Engineer: The target is an Rrf2 family transcriptional regulator from a Planctomycetota bacterium.

Target sequence: MKIKQATAYALHATMYMVRHMTQLPATVKTIARAESIPSKYLAKIFRQLAGAGLIRAASPRGKGYIFARDPEDISILEIFEAIEGGPLFDDCFMRHCQCGGTPENCGIYSAWREAMSKVTDHLAATNLVTAAWDHLPHRFDELPSNA

Starting minibinder sequence: DEMMRLIADLRRLLRETGGPSPENVERNMPEFRAYFRENNPPLARFADEQLSRLIRVLARMVARQEAAEA

In silico complex, binder last:
Amino acid sequence: MKIKQATAYALHATMYMVRHMTQLPATVKTIARAESIPSKYLAKIFRQLAGAGLIRAASPRGKGYIFARDPEDISILEIFEAIEGGPLFDDCFMRHCQCGGTPENCGIYSAWREAMSKVTDHLAATNLVTAAWDHLPHRFDELPSNA
Amino acid sequence: DEMMRLIADLRRLLRETGGPSPENVERNMPEFRAYFRENNPPLARFADEQLSRLIRVLARMVARQEAAEA
Repeated sequence: MKIKQATAYALHATMYMVRHMTQLPATVKTIARAESIPSKYLAKIFRQLAGAGLIRAASPRGKGYIFARDPEDISILEIFEAIEGGPLFDDCFMRHCQCGGTPENCGIYSAWREAMSKVTDHLAATNLVTAAWDHLPHRFDELPSNA
Repeated sequence: DEMMRLIADLRRLLRETGGPSPENVERNMPEFRAYFRENNPPLARFADEQLSRLIRVLARMVARQEAAEA
């Protein structure tokens, strides 16, 4: 399975926002610099995330972005689908198959769909706060003083 | 860092008010907002809803820390 680079950037940028919620609103420029993401590309990504109702531009204009919903209620599946443009695994993975990719004429179609539903169920069950927390190097109360 | 300091503060407040359950967090939300605004000047400018979102994130992190220590 291969996801778009933009999806990876979206995940890292939104997890940055969770980790730095005290500093929101955050600009695309600030986040792009912190996460080493091309600024123009992140701007496009953020417009897509805003169109999906996950973040929004703060007032007044130019202040940056804030979450539009509680991050605990935003699943990483929602981030994936906002950037990928629809359901994550809605076509046959064998792409060049002439069987039409239906249960009636492809013996692996059901296995493929069952496996992908487990993946999407797991992604739907993982919220952005949980995801962002796993990117911390250590629990803060256990970190070395110079970490 | 600042997030970890806020997590520690909320952990202390939650121990005094009944723990990190969502029900208890929401019951005490006005008092928690007031505490964080008074003790953190940058947060004084947050709208109530945005500050409540931050506090919910902090509470989730407290709950995760306590589960890991149990």

Analyst: Every structure and every shift in binding here is a prediction, not a measurement.

Engineer: With p.Phe46Trp + p.Arg60Thr in the binder, is binding to the target tightened or loosened?

Analyst: Tightened, by the look of the prediction. In a binder loop, the larger Trp46 rests against target Thr22, as phenylalanine does. On helix 3, Thr60 keeps contact with target Val129 but gives up arginine's salt bridge to target Glu72. Binder Met3 also gains contact with target Met21. Neither replacement can take the credit alone, and both carry forward into the reference, the best design so far.

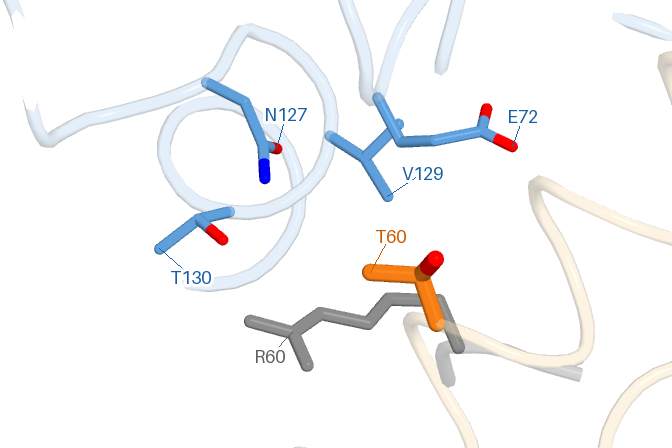
Binder p.Arg60Thr is shown with the old side chain in gray, the new one in orange, and target Glu72, Asn127, Val129 and Thr130 in blue. In every panel, a dashed line is a polar contact in that particular model; the text counts only contacts that most of the models share.

Engineer: Gain, loss or no change from p.Glu2Tyr + p.Gln65Leu?

Analyst: A predicted loss. On helix 1, Tyr2 still lies against target Thr22 but lacks glutamate's hydrogen bond to it. On helix 3, Leu65 keeps target Trp133 and adds target Phe140. Binder Met4 picks up target Leu136 and Phe140, while binder Met3 leaves target Met21. The added hydrophobic contact apparently fails to offset what is lost, and the reference stays.

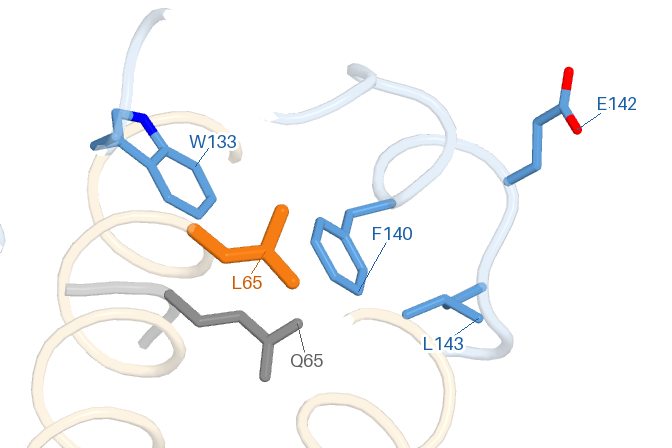
Binder p.Gln65Leu is shown with target Trp133, Phe140, Glu142 and Leu143.

Engineer: Does p.Leu6Ala make this binder stickier to the target?

Analyst: Yes, stickier, as modelled. Leucine and alanine alike only graze target Thr22 from helix 1, and binder Glu2 loses its hydrogen bond and packing with that threonine. The contacts do not explain the improvement. Ala6 joins the reference.

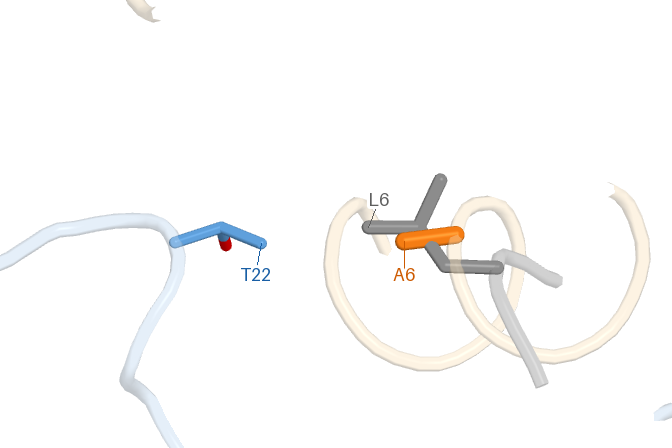
Binder p.Leu6Ala is shown with target Thr22.

Engineer: Describe how the p.Met3Glu + p.Arg56Tyr variant binds compared with the reference.

Analyst: It is predicted to bind far more weakly, and is set aside. In the reference, Met3 on binder helix 1 lies against target Arg19 and Met21, and Arg56 on binder helix 3 forms a salt bridge with target Asp70. The variant cannot be placed reliably, so its contacts are unknown. Putting a charge at a packing position could hurt, as could removing a partner for the aspartate.

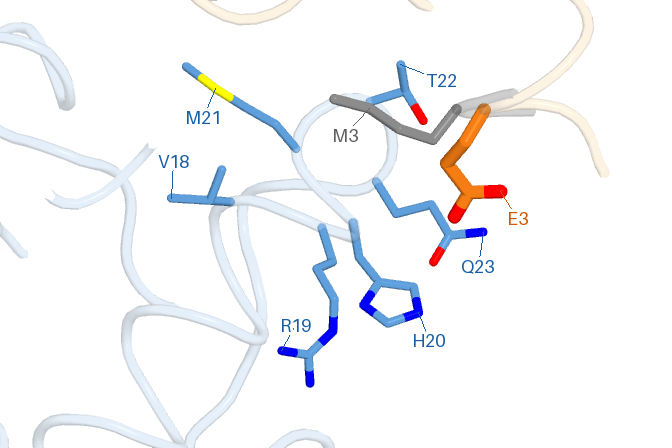
Binder p.Met3Glu is laid onto the earlier design's pose, near target Arg19, Met21 and Thr22.

Engineer: Does p.Arg64Phe tighten or loosen binding?

Analyst: It loosens it greatly in the prediction, so arginine stays. Arg64, late in binder helix 3, sits against target Thr130 and Trp133 and pairs with target Asp134. Phenylalanine offers a nonpolar face but no charge for that pairing. This is a plausible cause, though the variant has no trustworthy bound structure to confirm it.

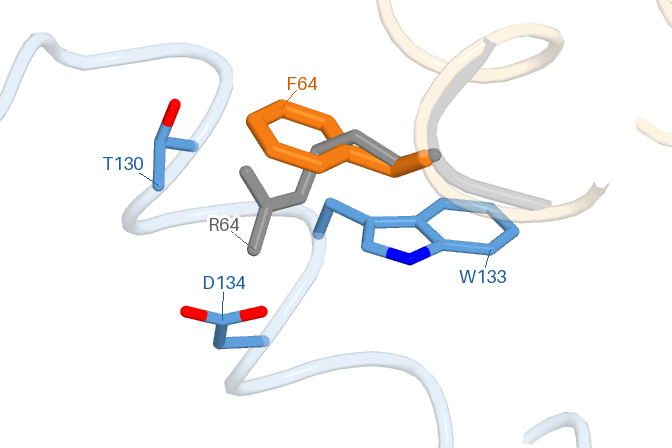
Binder p.Arg64Phe is laid onto the earlier design's pose, with target Thr130, Trp133 and Asp134.

Engineer: Gain, loss or no change from p.Asn28His + p.Thr60Arg?

Analyst: A computed gain, and both enter the reference. Position 28 on binder helix 2 has no consistent target contact with either side chain. Restoring binder Arg60 trades threonine's contact with target Val129 for packing and a salt bridge with target Glu72. The recovered charge pair is a reasonable explanation, but this trial does not separate it from an indirect effect of His28, and the earlier pair that removes it also comes out ahead.

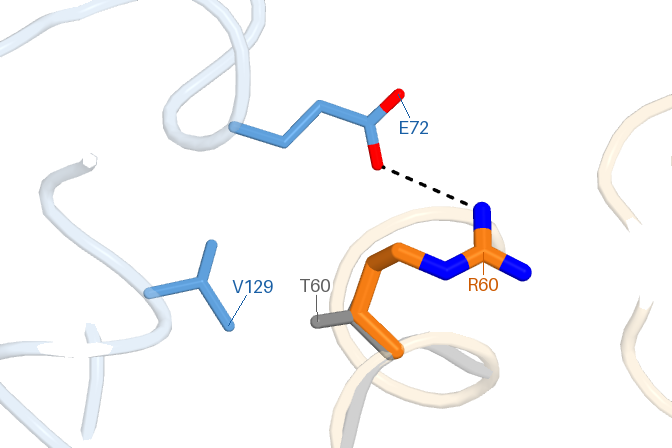
Binder p.Thr60Arg is shown with target Glu72 and Val129.

Engineer: Does p.Pro30Gly + p.Arg64Phe make the binder stickier?

Analyst: No, it is expected to be much less sticky, and neither replacement is kept. Binder Pro30, in helix 2, has no lasting contact with the target, though glycine could make the backbone more flexible. Phe64 cannot supply the salt bridge to target Asp134. With the variant's placement uncertain, the share due to each is unclear.

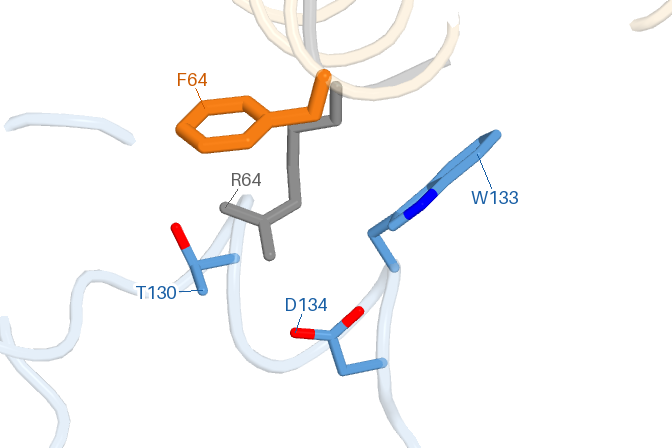
Binder p.Arg64Phe from this pair is overlaid on the earlier pose, beside target Thr130, Trp133 and Asp134.

Engineer: How does the p.Arg27Ala + p.Arg64Phe variant bind compared with the reference?

Analyst: Far more weakly, as modelled, with no dependable bound arrangement. The reference stands. Both replacements remove a positive charge, but binder Arg27 on helix 2 has no regular target partner, whereas binder Arg64 engages target Thr130, Trp133 and Asp134. That makes position 64 the likelier cause.

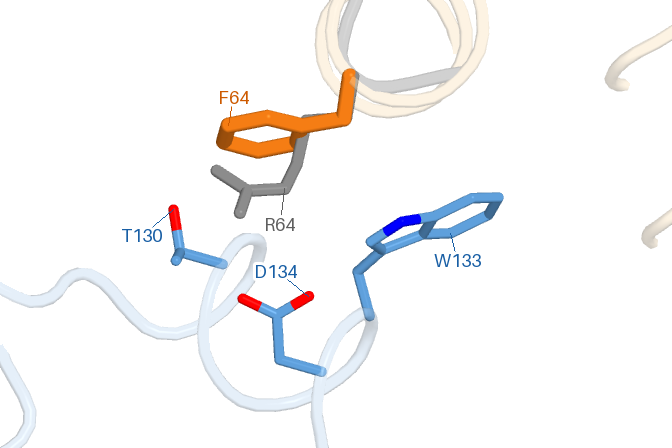
Target Thr130, Trp133 and Asp134 appear with binder p.Arg64Phe, placed on the earlier pose.

Engineer: With p.Arg64Phe alone on the current reference, is binding tightened or loosened?

Analyst: Sharply loosened, going by the prediction, so it is not adopted. This time the new contacts are visible. Binder Phe64 keeps target Thr130 and Trp133 and adds target Val129, which binder Arg60 now reaches too. The salt bridge to target Asp134 is gone, suggesting that extra packing cannot substitute for the charge pair here.

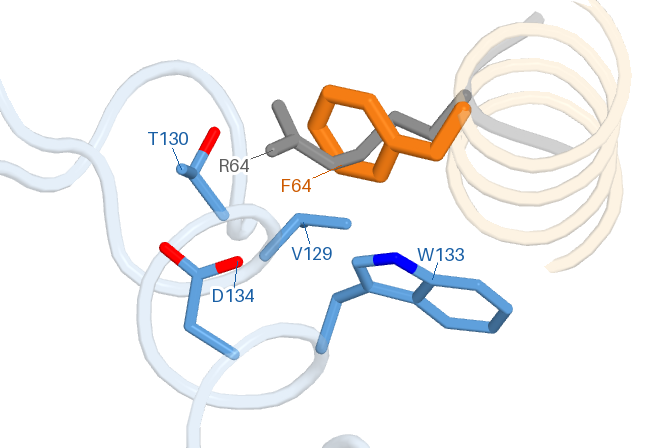
Binder p.Arg64Phe is shown with target Val129, Thr130, Trp133 and Asp134.

Engineer: Gain, loss or no change from p.Arg56Asn?

Analyst: A large predicted loss, so binder Arg56 remains. The shorter, neutral asparagine loses the salt bridge to target Asp70 and merely brushes target Glu72. Binder Arg53, a helical turn away, also stops packing against target Ala68. Arginine's reach and charge seem to matter at this acidic patch.

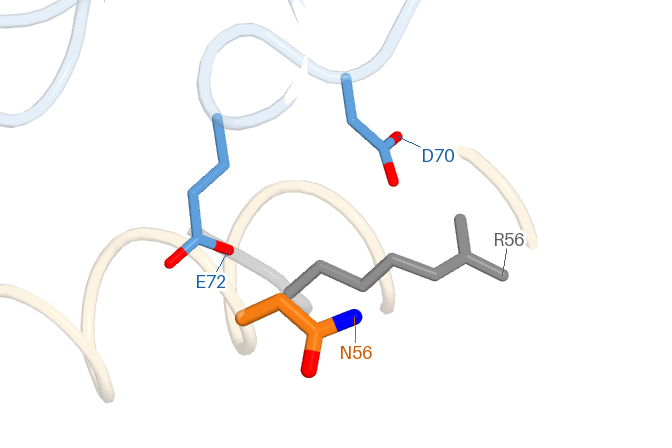
Binder p.Arg56Asn is shown with target Asp70 and Glu72.

Engineer: Is the binder stickier with p.Met4Gln + p.Arg64Phe?

Analyst: No, far less sticky in the prediction, and the pair is dropped. Binder Met4 on helix 1 has no persistent target contact in the reference, and no credible complex emerges to show what glutamine does. Losing binder Arg64 and its bridge to target Asp134 could account for the result by itself.

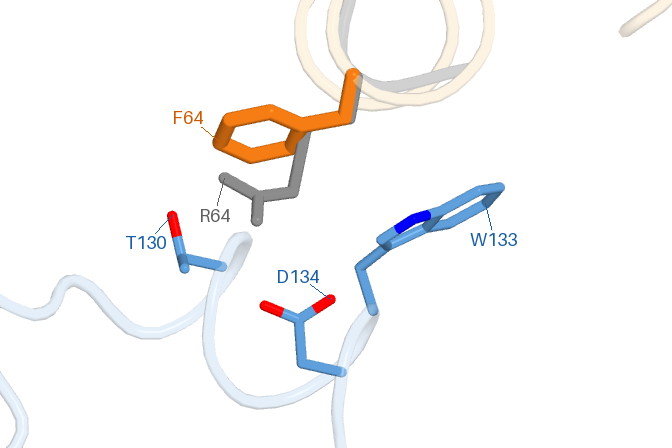
Binder p.Arg64Phe is superimposed on the earlier pose, near target Thr130, Trp133 and Asp134.

Engineer: Describe how p.Met3Phe + p.Arg64Gln compares with the reference.

Analyst: Its computed binding is much weaker, its placement is unresolved, and the reference holds. Phenylalanine puts a rigid ring where flexible binder Met3 fits against target Arg19 and Met21. Glutamine at binder position 64 can form hydrogen bonds, but not a salt bridge with target Asp134. Either replacement, or both, could be responsible.

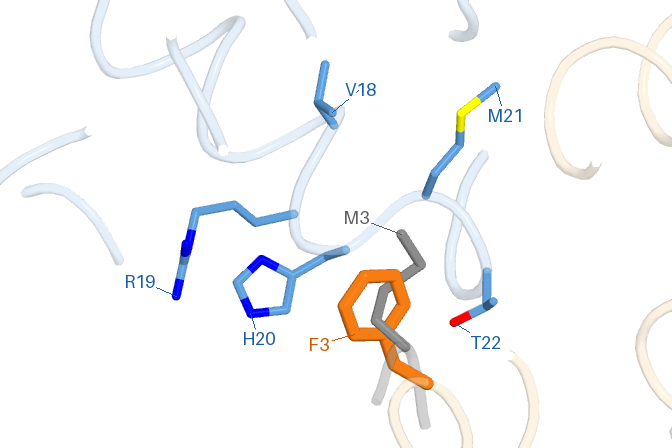
Binder p.Met3Phe is laid onto the earlier pose, with target Val18, Arg19, His20, Met21 and Thr22.

Engineer: With p.Tyr35Phe + p.Met61Arg, is binding tightened or loosened?

Analyst: Greatly loosened, as modelled, so neither carries forward. Position 35 on binder helix 2 makes no stable target contact either way. On helix 3, Met61 lies against target Val129 and Trp133, while Arg61 keeps only the tryptophan. Binder Arg60 gains target Val129 and a hydrogen bond to target Thr130, but binder Arg64 and Gln65 come off target Trp133, and binder Arg53 loses its packing on target Ala68. A charge may suit this hydrophobic patch poorly, although the missing tyrosine hydroxyl could matter too.

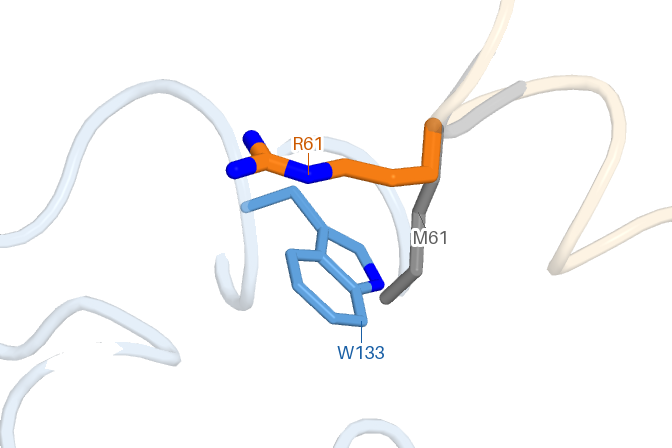
Binder p.Met61Arg is shown with target Trp133, with the old binder laid onto the new pose.

Engineer: Gain, loss or no change from p.Arg27Ala?

Analyst: Essentially no change is predicted, and the reference keeps Arg27. Neither side chain holds a contact with the target from helix 2. This supports the inference that Phe64 drives the loss when the two replacements come together.

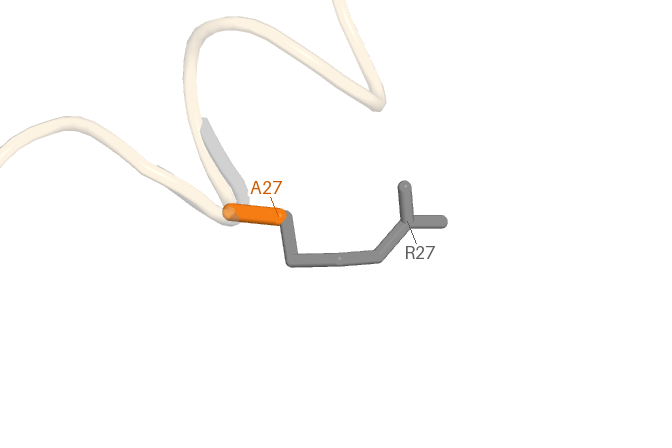
Binder p.Arg27Ala is shown with no target residue close enough to be drawn.

Engineer: Does p.Glu2Asp + p.Ile7Tyr make the binder stickier?

Analyst: No, it is modelled as less sticky and is not kept. Both positions are on binder helix 1. Glu2 skims target Thr22 and Gln23, and the shorter Asp2 skims only the threonine. Ile7 hardly reaches target Trp133, whereas Tyr7 settles against it and target Leu143. Given that added packing, the contacts offer no clear reason for the loss.

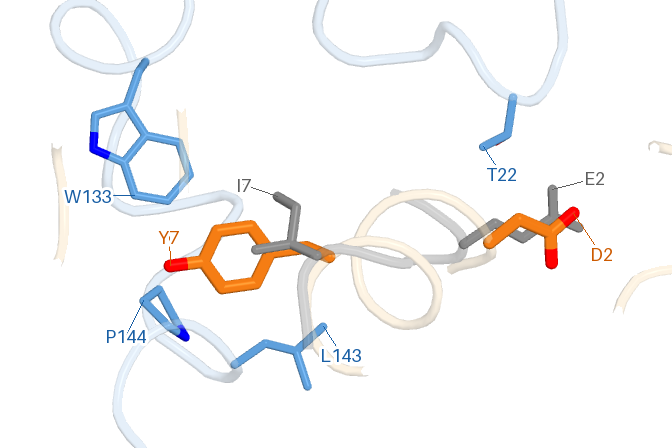
Binder p.Glu2Asp + p.Ile7Tyr is shown with target Thr22, Trp133, Leu143 and Pro144, with the old binder laid onto the new pose.

Engineer: How does the p.Arg45Asp + p.Trp46Val variant bind relative to the reference?

Analyst: Far more weakly, by prediction, so the binder loop stays as it is. Its Arg45 has no steady partner on the target, while its Trp46 leans on target Thr22. Valine may be too small to fill that role, and the neighboring charge reversal may disturb the loop. The variant's position on the target is too uncertain to tell.

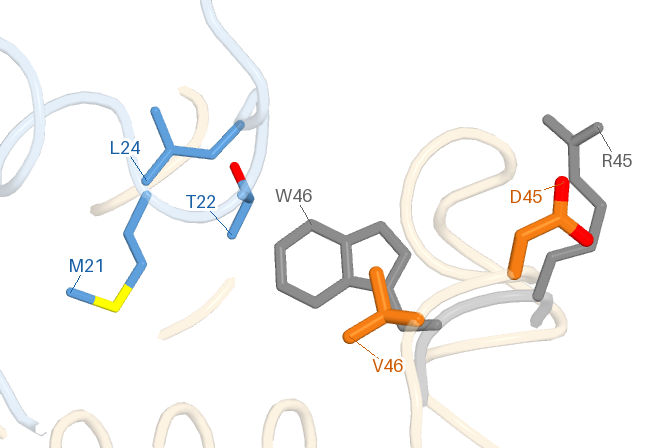
Binder p.Arg45Asp + p.Trp46Val is shown with target Met21, Thr22 and Leu24.

Engineer: Does p.Glu2Phe + p.Arg56Lys tighten or loosen binding?

Analyst: It is expected to loosen it greatly, with no reliable complex, and the reference is unchanged. Phenylalanine adds a bulky ring where binder Glu2 lightly touches target Thr22 and Gln23. Lysine retains the charge of binder Arg56 but lacks its forked guanidinium group, which may pair better with target Asp70. The trial cannot show whether lysine alone would be tolerated.

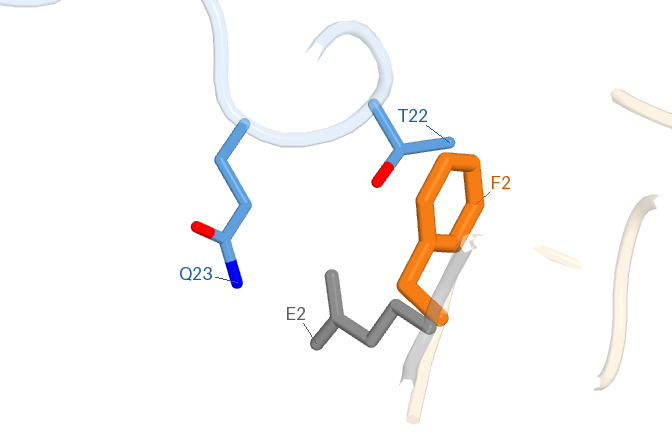
Binder p.Glu2Phe is overlaid on the earlier pose, with target Thr22 and Gln23.

Engineer: Gain, loss or no change from p.Met3Lys?

Analyst: A large computed loss, so binder Met3 stays. Methionine nestles against target Arg19 and Met21, while the lysine variant has no convincing placement. Repulsion from target Arg19 is possible, but the pairs containing glutamate or phenylalanine here also fare badly. A preference for a flexible, uncharged side chain would fit all three.

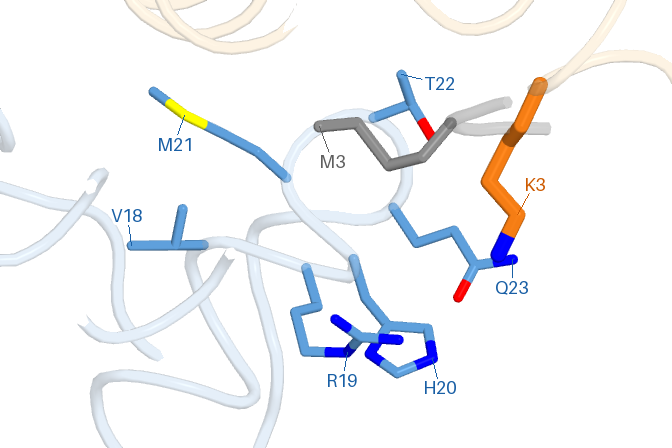
Binder p.Met3Lys is laid onto the earlier pose, near target Arg19, Met21 and Thr22.

Engineer: Does p.Leu43Ala make the binder stickier?

Analyst: No, much less sticky, as predicted, and leucine is retained. In the binder loop, Leu43 only grazes target Thr22, and alanine has no consistent target contact. So small a difference hardly explains so large a loss. Leucine may instead help support the loop's shape.

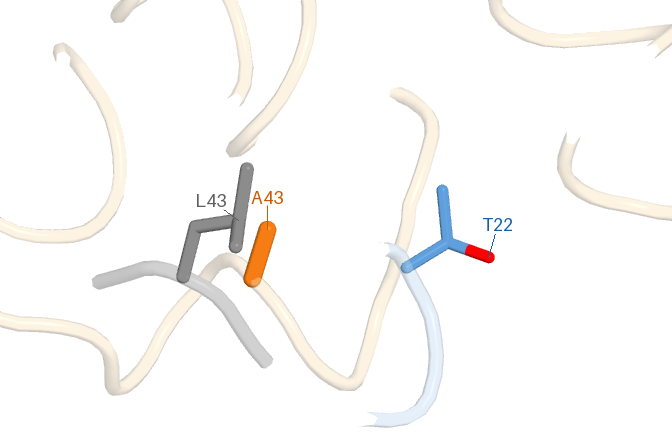
Binder p.Leu43Ala is shown with target Thr22.

Engineer: Which design is best overall?

Analyst: The one carrying p.Leu6Ala + p.Asn28His + p.Phe46Trp, with position 60 back to its original arginine. It is predicted to bind far better than the starting design, and its interface is modelled with confidence.

Final sequence: DEMMRAIADLRRLLRETGGPSPENVERHMPEFRAYFRENNPPLARWADEQLSRLIRVLARMVARQEAAEA

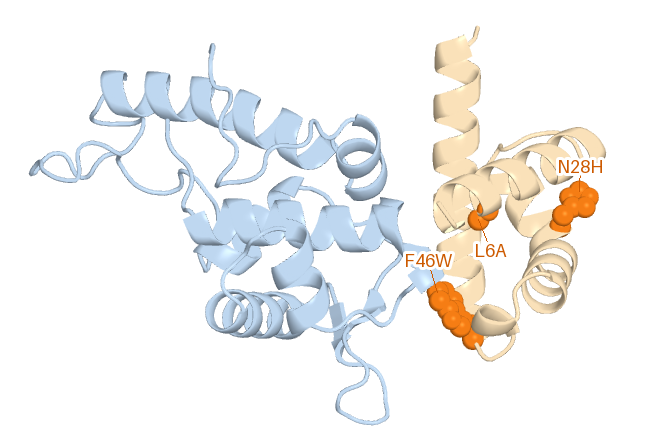
The whole final complex shows the target in pale blue and the binder in pale orange, with side chains that differ from the start as orange spheres.

Engineer: What does this target want from a binder?

Analyst: The predictions favor a helix 3 that presents arginines to the target's acidic residues: binder Arg56 to target Asp70, binder Arg64 to target Asp134 and, less certainly, binder Arg60 to target Glu72. Binder Arg53 also pairs with target Asp70 and hydrogen bonds to the backbone of target Phe67 and Ala68, though no trial varies it.

Among those charges, the modelled interface uses nonpolar side chains. Binder Leu54 and Val57, both untested, meet target Met21, and binder Met61 covers target Val129 and Trp133. Toward the ends of the helix, binder Gln50 meets target Ile66 and binder Gln65 meets target Trp133. Elsewhere in the binder, the predictions favor flexible Met3 against target Arg19 and Met21, an aromatic residue at 46 against target Thr22, leucine at 43 and the small alanine at 6.

They argue against neutral replacements at binder positions 56 and 64, against charge at 3 and probably 61, and against trimming Leu43. They also give no reason to expect that extra hydrophobic contact alone will improve binding, especially when it costs the salt bridge to target Asp134.